# Mutational analysis of a minibinder against a Chryseobacterium YD repeat-containing protein

This site on a YD repeat-containing protein from Chryseobacterium mixes aromatic and methionine side chains with lysines and acidic residues. A binder, here a 75-residue minibinder, must cover the nonpolar surface without stranding charged groups away from water. All structures and binding outcomes are computed, with outcomes drawn from how the predicted interfaces score, and none is measured.

Target sequence: MKKLFYISVALSLFSCSSSDDIPADTPPPPPVIQTEKAYAYGVDGVGTPNPKEFYEFTFENGNLTNVKGRFYKIFMQMEDMFFPDKITTLSYSNNKVIVSELEGVNFQGYHEYRFTMENNRPVKQEHYYVNNVTGPGSVADTKTYTYEQDKLKKIYWKFEGPGGYEYFTTYYYSNNNLIKSELIERIGGIDNKLTTITYSDFDNAANPFKKLYLLNNDLYEKSLSANNFRKKVSVTENLNPANGNIPPKTSTKIWNYKYDTNGQVLLYFPIP

Starting design: MKKYTLYPEVTKAKLDIDKDILYLDLSIIAKDDDDPEDEPEPSFLSFEIEDANKKAIFELDEIIMEKIDEFIAKN

The predicted pose of the binder on its target:
């Protein structure tokens, strides 16, 4: 009995070998910001400040649980519109987070995104359209998340529709900031497009988007950096010779954040 | 029986948050399927959708398509 007791203690000490590199006197990490209100233009980099177009984010026990406001692309992608009364809810359990995008009072269904969590970060997402009477259908699309050295490295995104759409994203970091991502679109098993995204003009402010990462891909992307990128350049290239000779397409997005006297990002402020 | 291919484009969209009214301006080109050299001028359609925040996105899309169809049927 004493030998088994010593073996358990020794194995516990060896199991903690990964903690040998964490001295007790290291500086504490900066607190993670809980953004409660944000003008839509500041989040999405669209338009100018509108005092009526803002998100409201509600936190319970440090977790985001409710969002009022949402961007949509109406008429099949032709225009980005902010709808201030759309509700998103987040429900937390052991290793699951369920994000529900409620559509409206007269609609009989909603979009549900089911996250499987490990070590407080997503490893899988499943998307369902839920009919309020008949319940969820089959899974519409799935994301699989791969991490390397405590940072998101890859997302594999698969659509279950007949088109056979798949997306492979790889993320690259410098100084704890996301500096580049590479997105491959695959259609029916054939690589179709490569989008290379560079993130630049970082500020020195703490990132206010850290706790918003489960809401959508753009906010997840923003959450990956210690500081805030203010320029995003996307270059899309054709990979499929069957499409012909298509020149690369470039798009650029720029953010102009405001800062308080402490150097923190101001996402919401009085407008006269 | 003349056939046309329609090319609609949203040229302006604005939500009046206080009234919950979505204002839409569209530019519509109706190209004659039988005339490859046809360079038609755009027609313009403006309308509004009430209770826009209370509607699902597919409802908004369906209303927009109905308005386009009505416009084409009159012209």
């Amino acid at each position: 009995m004493k030998k088994l007791f010593y073996i358990s203690v020794a194995l516990s000490l060896f199991s903690c070998s990964s903690s040998d590199d964490i001295p007790a006197d290291t500086p504490p990490p900066p607190p993670v910001i809980q953004t409660e209100k944000a003008y839509a233009y500041g989040v999405d980099g669209v338009g100018t400040p509108n005092p009526k177009e803002f998100y409201e984010f509600t936190f319970e026990n440090g977790n985001l649980t409710n969002v009022k406001g949402r961007f949509y692309k109406i008429f099949m992608q032709m225009e980005d519109m902010f709808f201030p009364d759309k509700i998103t809810t987040l429900s937390y359990s052991n290793n699951k987070v369920i994000v529900s995008e409620l559509e409206g009072v007269n609609f009989q269904g909603y979009h549900e995104y089911r996250f499987t969590m490990e070590n407080n970060r997503p490893v899988k997402q499943e998307h369902y359209y839920v009919n309020n009477v008949t319940g969820p259908g089959s899974v519409a699309d799935t994301k699989t998340y791969t991490y390397e050295q405590d940072k998101l490295k890859k997302i594999y995104w698969k659509f279950e529709g007949p088109g056979g759409y798949e997306y492979f994203t790889t993320y690259y970091y410098s100084n704890n900031n996301l500096i580049k991502s590479e997105l491959i679109e695959r259609i029916g098993g054939i690589d179709n497009k490569l989008t290379t995204i560079t993130y630049s003009d970082f500020d020195n402010a703490a990132n206010p988007f850290k706790k918003l990462y489960l809401l959508n891909n753009d906010l997840y992307e923003k959450s990956l950096s210690a500081n805030n990128f203010r320029k995003k350049v996307s270059v899309t290239e054709n990979l499929n010779p069957a499409n012909g000779n298509i020149p690369p397409k470039t798009s650029t997005k720029i953010w102009n954040y405001k800062y308080d006297t402490n150097g923190q990002v101001l996402l919401y402020f009085p407008i006269p | 029986m003349k056939k046309y291919t329609l090319y609609p484009e949203v040229t302006k969209a604005k939500l009046d948050i206080d009234k919950d009214i979505l204002y839409l301006d569209l530019s519509i080109i109706a190209k004659d399927d039988d005339d490859p050299e046809d360079e038609p001028e755009p027609s313009f359609l403006s309308f509004e959708i009430e209770d826009a925040n209370k509607k699902a996105i597919f409802e908004l899309d369906e209303i927009i398509m109905e308005k386009i169809d009505e416009f084409i049927a009159k012209n």

Each mutant is built on and compared with the working design, the best one so far.

## 1. N53S/K67E

When N53S/K67E is modeled, the complex is destabilized, and no reliable binding mode emerges. The binder's loop residue Asn53 lies against target Phe83, Pro84 and Asp85 and hydrogen bonds to the Asp85 backbone, whereas helical Lys67 has no persistent contact. Serine may be too short to keep that bond, although the mutations are not tested separately.

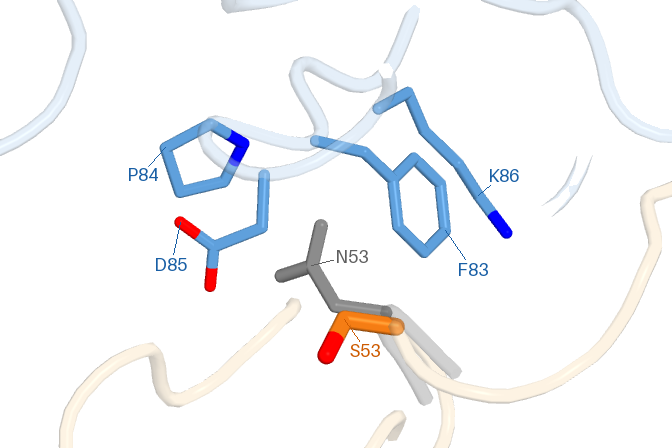
N53S near target Phe83, Pro84, Asp85 and Lys86, with the old side chain gray, the new one orange and target residues blue. The close-ups each come from a single predicted structure, whose polar contacts are dashed; the text goes by what most predictions agree on, which may be fewer bonds.

## 2. A13E

A13E appears detrimental to predicted binding. Ala13, on the binder's first strand, rests against target Met81, while the glutamate mutant has no dependable placement. A larger, charged side chain probably suits this nonpolar spot poorly.

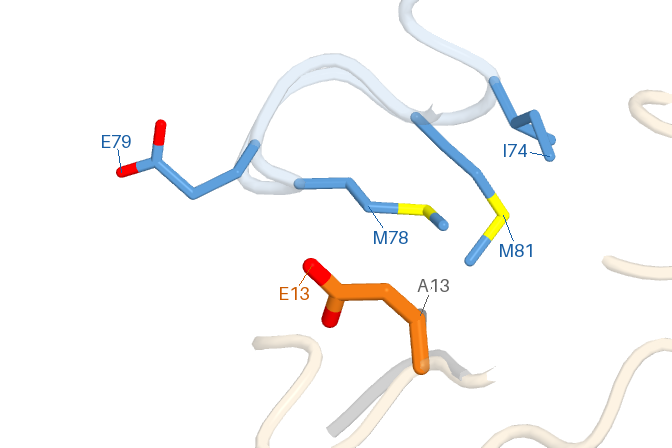
A13E near target Ile74, Met78, Glu79 and Met81.

## 3. F58M

When F58M is introduced, predicted binding is essentially unchanged, and the working design stays. Both side chains at this helix position meet target Phe107, although binder Lys54 loses its packing against target Val105. An aromatic ring seems unnecessary here.

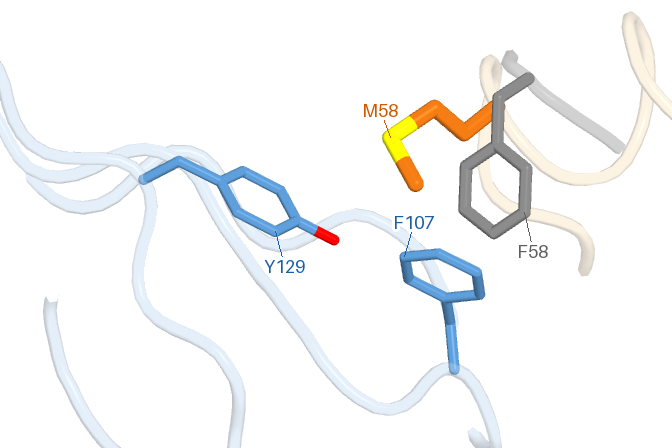
F58M near target Phe107 and Tyr129.

## 4. A56G/L60F

Modeling A56G/L60F greatly stabilizes the complex, and this mutant becomes the working design. In the binder's helix, Leu60 contacts only target Phe83, whereas Phe60 also reaches Tyr72 and Ile74. In the preceding loop, Ala56 presses against target Glu103 and Phe107, which Gly56 merely grazes.

Binder Ile57 gains a backbone hydrogen bond to target Tyr72, and binder Leu22 meets target Ile74. Binder Asp61 and Met65 lose contact with target Phe75, as does binder Asn53 with target Pro84. The ring may fill a hydrophobic patch while glycine lets the loop settle, but neither mutation can be credited alone.

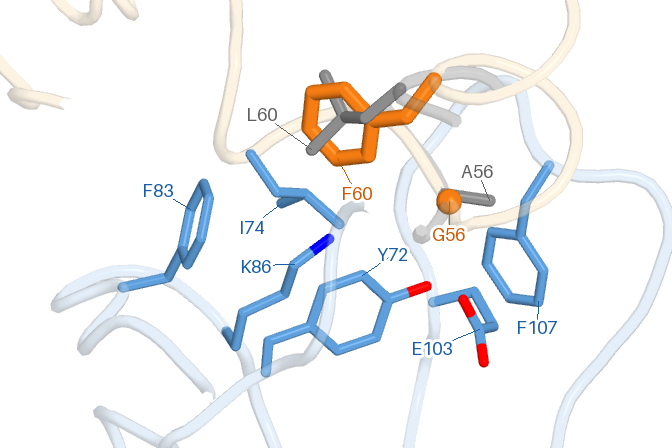
A56G/L60F near target Tyr72, Ile74, Phe83, Glu103 and Phe107.

## 5. I17R

I17R appears highly detrimental to predicted binding, leaving the binder's position uncertain. Its loop residue Ile17 sits against target Lys52 and Pro84. Arginine likely spoils this nonpolar fit and brings a positive charge close to the lysine.

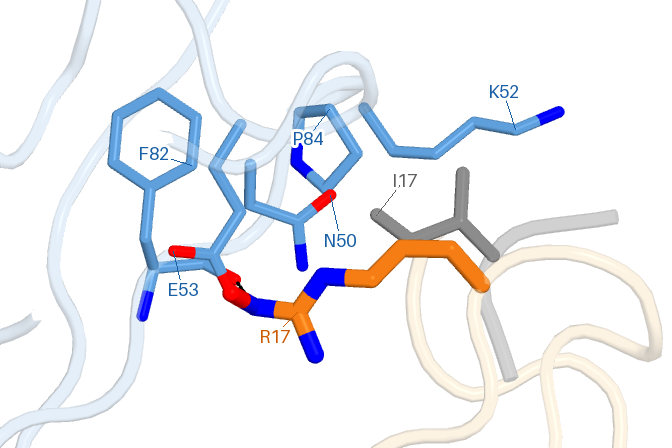
I17R near target Lys52, Glu53, Phe82 and Pro84.

## 6. A13V

With A13V in the working design, predicted binding is weakened. Valine keeps the alanine's contact with target Met81 and adds target Met78, so the contacts alone do not explain the decline. Taken with A13E, the result suggests limited room at this position.

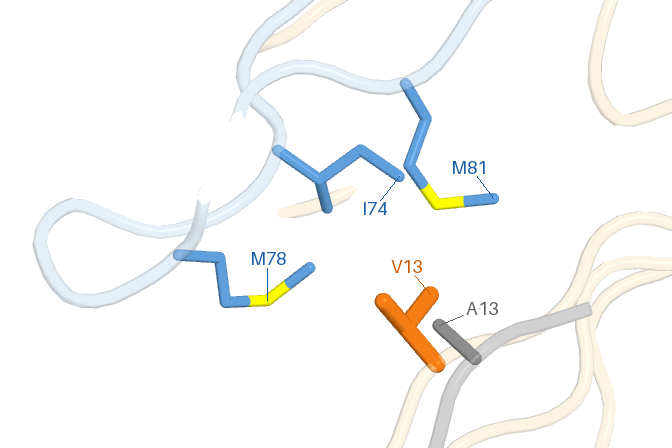
A13V near target Ile74, Met78 and Met81.

## 7. D18G/I57Y

When D18G/I57Y is modeled, the complex is severely destabilized and its geometry unresolved. Glycine cannot form the salt bridge between the binder's loop residue Asp18 and target Lys52. Tyrosine may also crowd the start of the binder's helix, where Ile57 lies against target Tyr72 and bonds to it through its backbone. Either change could be responsible.

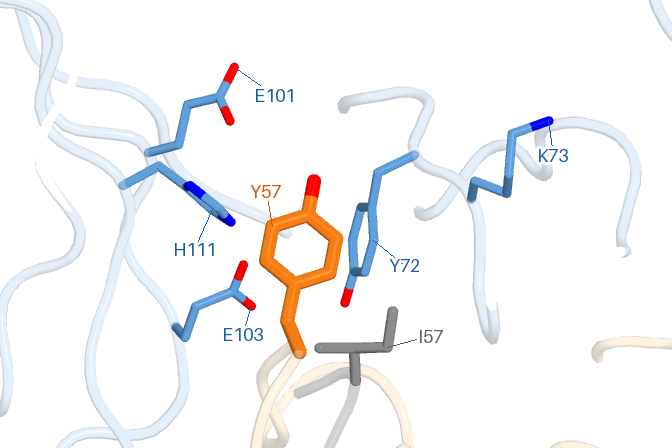
I57Y near target Tyr72, Lys73, Glu101 and Glu103.

## 8. E59Y

E59Y appears very damaging to predicted binding, with no credible docked arrangement. Glu59, in the binder's helix, lies against target Asn106 and Phe107. Tyrosine offers a ring to pair with the phenylalanine, but the position may favor glutamate's flexibility or charge.

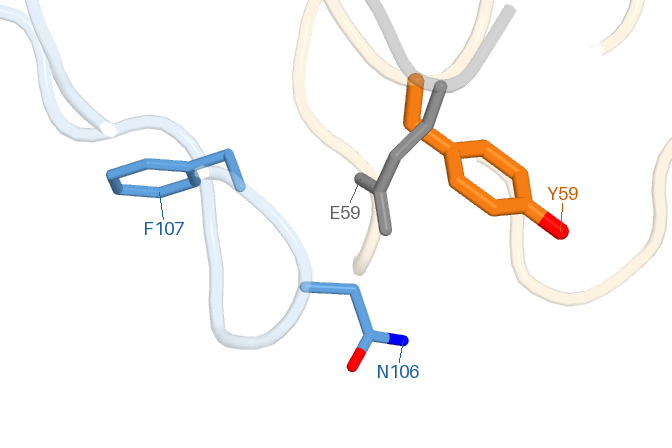
E59Y near target Asn106 and Phe107.

## 9. V10W/F60V

Introducing V10W/F60V sharply weakens predicted binding, and the complex is poorly defined. Val10, on the binder's first strand, fits against target Phe75 and Met78, where tryptophan may be too large. Valine at binder position 60 is probably too short to span target Tyr72, Ile74 and Phe83. The two effects cannot be separated.

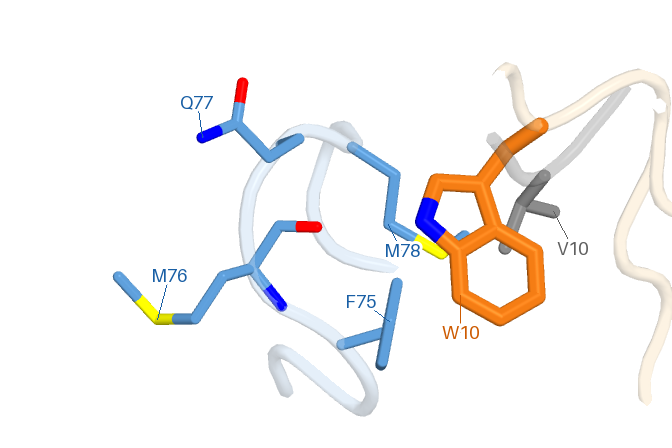
V10W, laid onto the earlier design's pose, near target Phe75, Gln77 and Met78.

## 10. G56N/F60L

In the G56N/F60L model, the complex is strongly destabilized and lacks a reliable orientation. Asparagine adds bulk where the binder's Gly56 skims target Tyr72, Lys86, Glu103 and Phe107, and leucine removes the Phe60 ring from its hydrophobic patch. Because the starting design docks with Leu60, asparagine may contribute to the loss, though it is not tested alone.

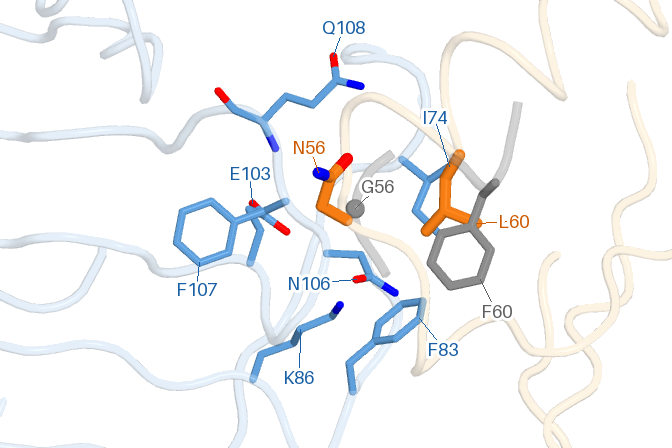
G56N/F60L near target Ile74, Phe83, Lys86, Glu103 and Phe107.

## 11. L26Y

L26Y appears beneficial to predicted binding and is carried forward. Leu26, on the binder's second strand, has no lasting target contact, and tyrosine only brushes target Phe75. Binder Ala13 shifts from target Met81 to Phe75 and Met78, binder Val10 gains target Gln77, and binder Leu22 loses target Ile74. The benefit may come from repositioning the strands more than from the tyrosine's own contact.

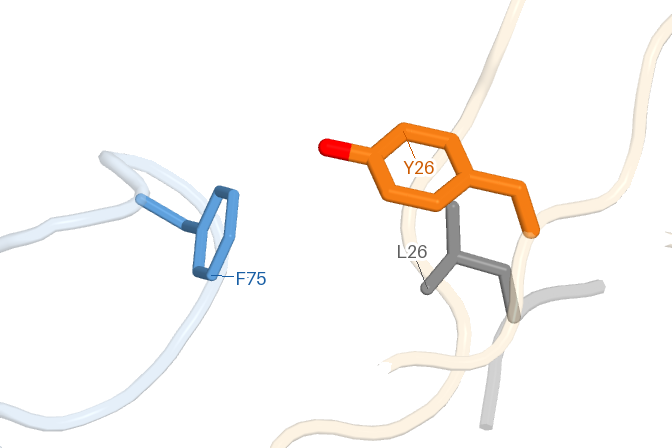
L26Y near target Phe75.

## 12. L24V/F47I

When L24V/F47I is introduced, predicted binding improves, and both mutations join the working design. On the binder's second strand, Val24 contacts target Phe75 as Leu24 does, while neither residue at third-strand position 47 consistently reaches the target. Binder Ala13 returns from target Met78 to Met81, and binder Val10 loses target Gln77. These shifts do not clearly explain the gain, though β-branched residues generally suit strands and may steady the fold.

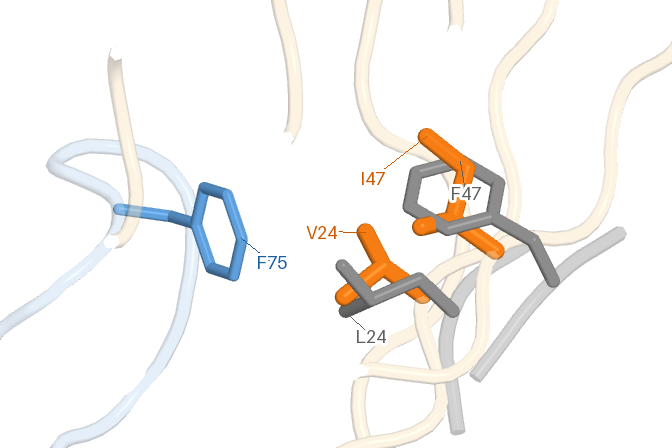
L24V/F47I with target Phe75.

## 13. L22F/K54R

Modeling L22F/K54R markedly destabilizes the complex and yields no trustworthy placement. Leu22, on the binder's second strand, contacts target Met81, while its loop residue Lys54 lies against target Val105 and shares a backbone hydrogen bond with it. Arginine could in principle keep that bond, so crowding by phenylalanine is a plausible but unisolated cause.

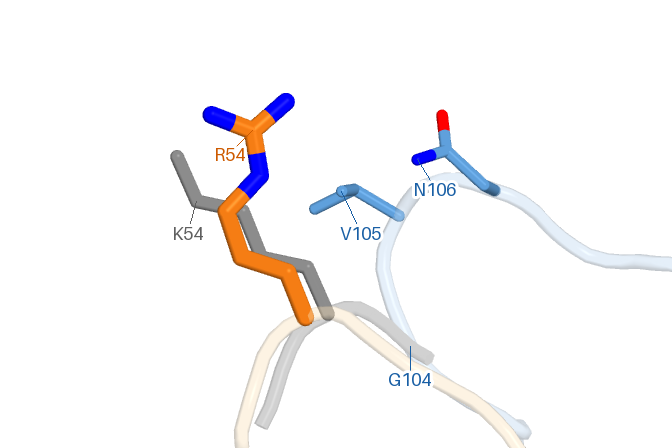
K54R near target Gly104, Val105 and Asn106.

## 14. I17Y/E59N

I17Y/E59N appears strongly detrimental to predicted binding, and the docking becomes ambiguous. Binder Ile17 now nestles among target Lys52, Glu53 and Pro84, and binder Glu59 lies against target Gln108. Tyrosine may be too bulky for the first site and asparagine too short or neutral for the second, but their shares are unknown.

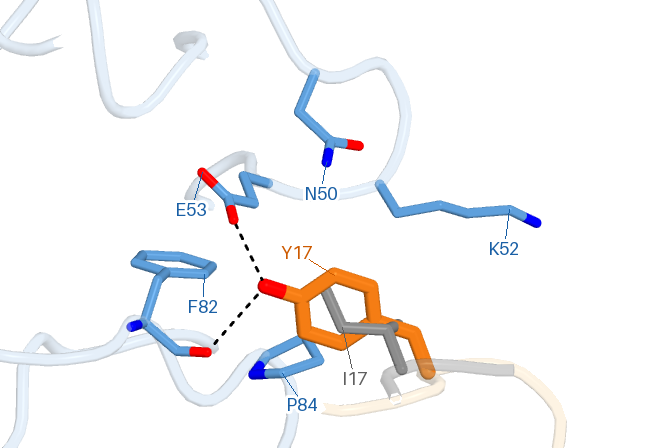
I17Y near target Lys52, Glu53, Phe82 and Pro84.

## 15. E59V/F60I

With E59V/F60I introduced, predicted binding is much weaker. Binder Val59 loses the glutamate's contact with target Gln108, and Ile60 keeps target Phe83 but misses Tyr72 and Ile74. The binder's first strand also shifts: Val10 and Ala13 leave target Phe75, and Val10 trades target Met78 for Gln77. New contacts from binder Pro8 and Leu22 apparently do not compensate for the paired mutations.

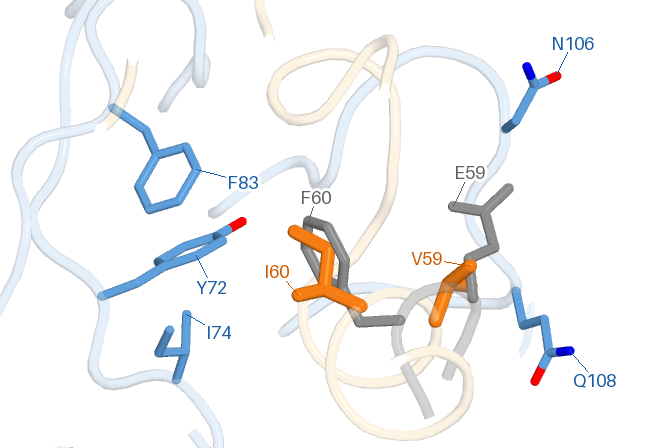
E59V/F60I near target Tyr72, Ile74, Phe83 and Gln108.

## 16. I17M/D18S

When I17M/D18S is modeled, the complex is heavily destabilized, with no well-supported binding mode. Serine gives up binder Asp18's salt bridge to target Lys52, and flexible methionine may not match Ile17's compact fit against target Lys52, Glu53 and Pro84. Either could loosen this binder loop.

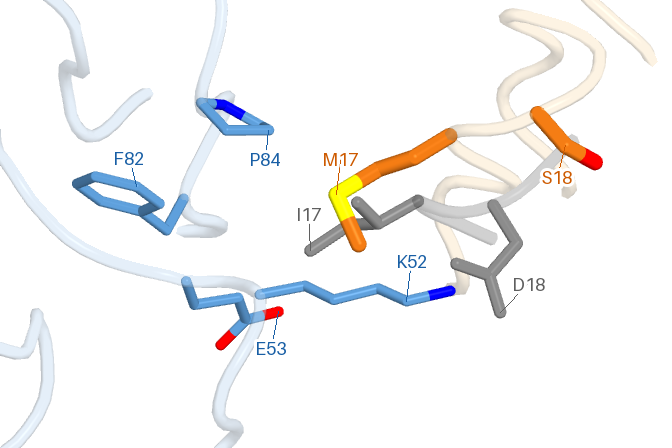
I17M/D18S near target Lys52, Glu53, Phe82 and Pro84.

## 17. K12V/L15D

K12V/L15D appears highly unfavorable for predicted binding, and the binder cannot be placed with certainty. On its first strand, Lys12 only grazes target Met78, whereas Leu15 rests on target Phe83. Putting a carboxylate against that ring is the likelier cause, although the pair is not separated.

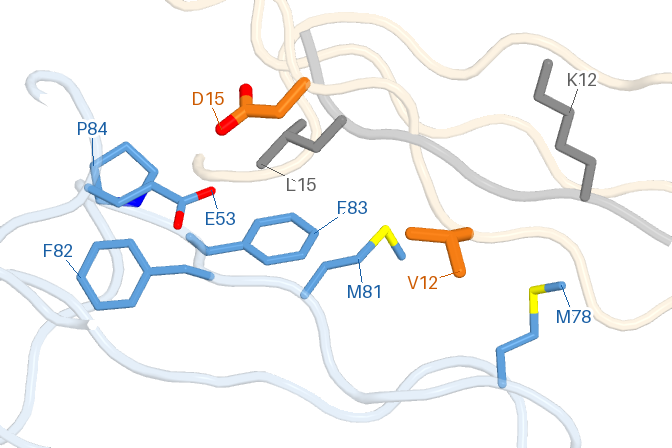
K12V/L15D, laid onto the earlier design's pose, near target Met78, Met81 and Phe83.

## Final design

The best design is mutant 12, which carries L24V/L26Y/F47I/A56G/L60F. It is predicted to bind far better than the starting design, and its interface is modeled with confidence.

Final sequence: MKKYTLYPEVTKAKLDIDKDILYVDYSIIAKDDDDPEDEPEPSFLSIEIEDANKKGIFEFDEIIMEKIDEFIAKN

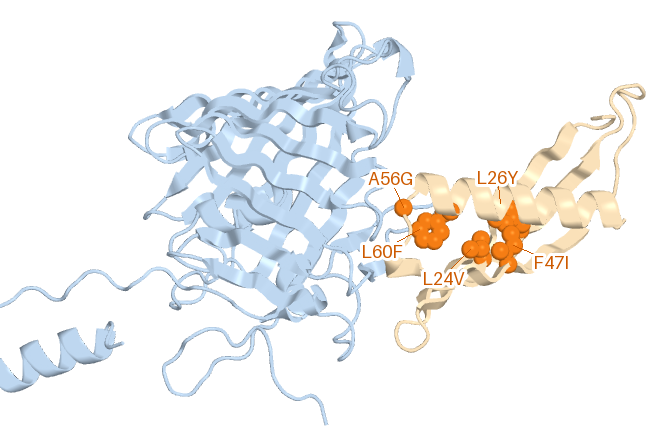
The final complex, with the target pale blue, the binder pale orange and side chains that differ from the start shown as orange spheres.

## What this target wants from a binder

The predictions favor closely fitted nonpolar coverage. Binder Phe60 spans target Tyr72, Ile74 and Phe83, with binder Leu15 also on Phe83. Binder Val10, Ala13, Val24 and Ile64 surround target Phe75, while binder Ala13 and Leu22 cover target Met81. Tyrosine is preferred to leucine at binder position 26, and position 58 accepts methionine as well as phenylalanine in the starting design.

Polar contacts border this core. Binder Asp18 pairs with target Lys52 beside the compact Ile17, binder Asn53 bonds to the backbone of target Asp85, and binder Glu59 lies against target Gln108. The backbone of binder residues 53–57, including the minimal Gly56, hydrogen bonds to target Tyr72, Lys86, Glu103 and Val105.

Single mutations argue against enlarging Ala13, placing arginine at position 17 or placing tyrosine at position 59. With less certainty, paired mutations argue against shrinking Phe60, enlarging Val10, Leu22, Gly56 or Ile57, charging position 15, and removing the polar anchors Asp18 and Asn53.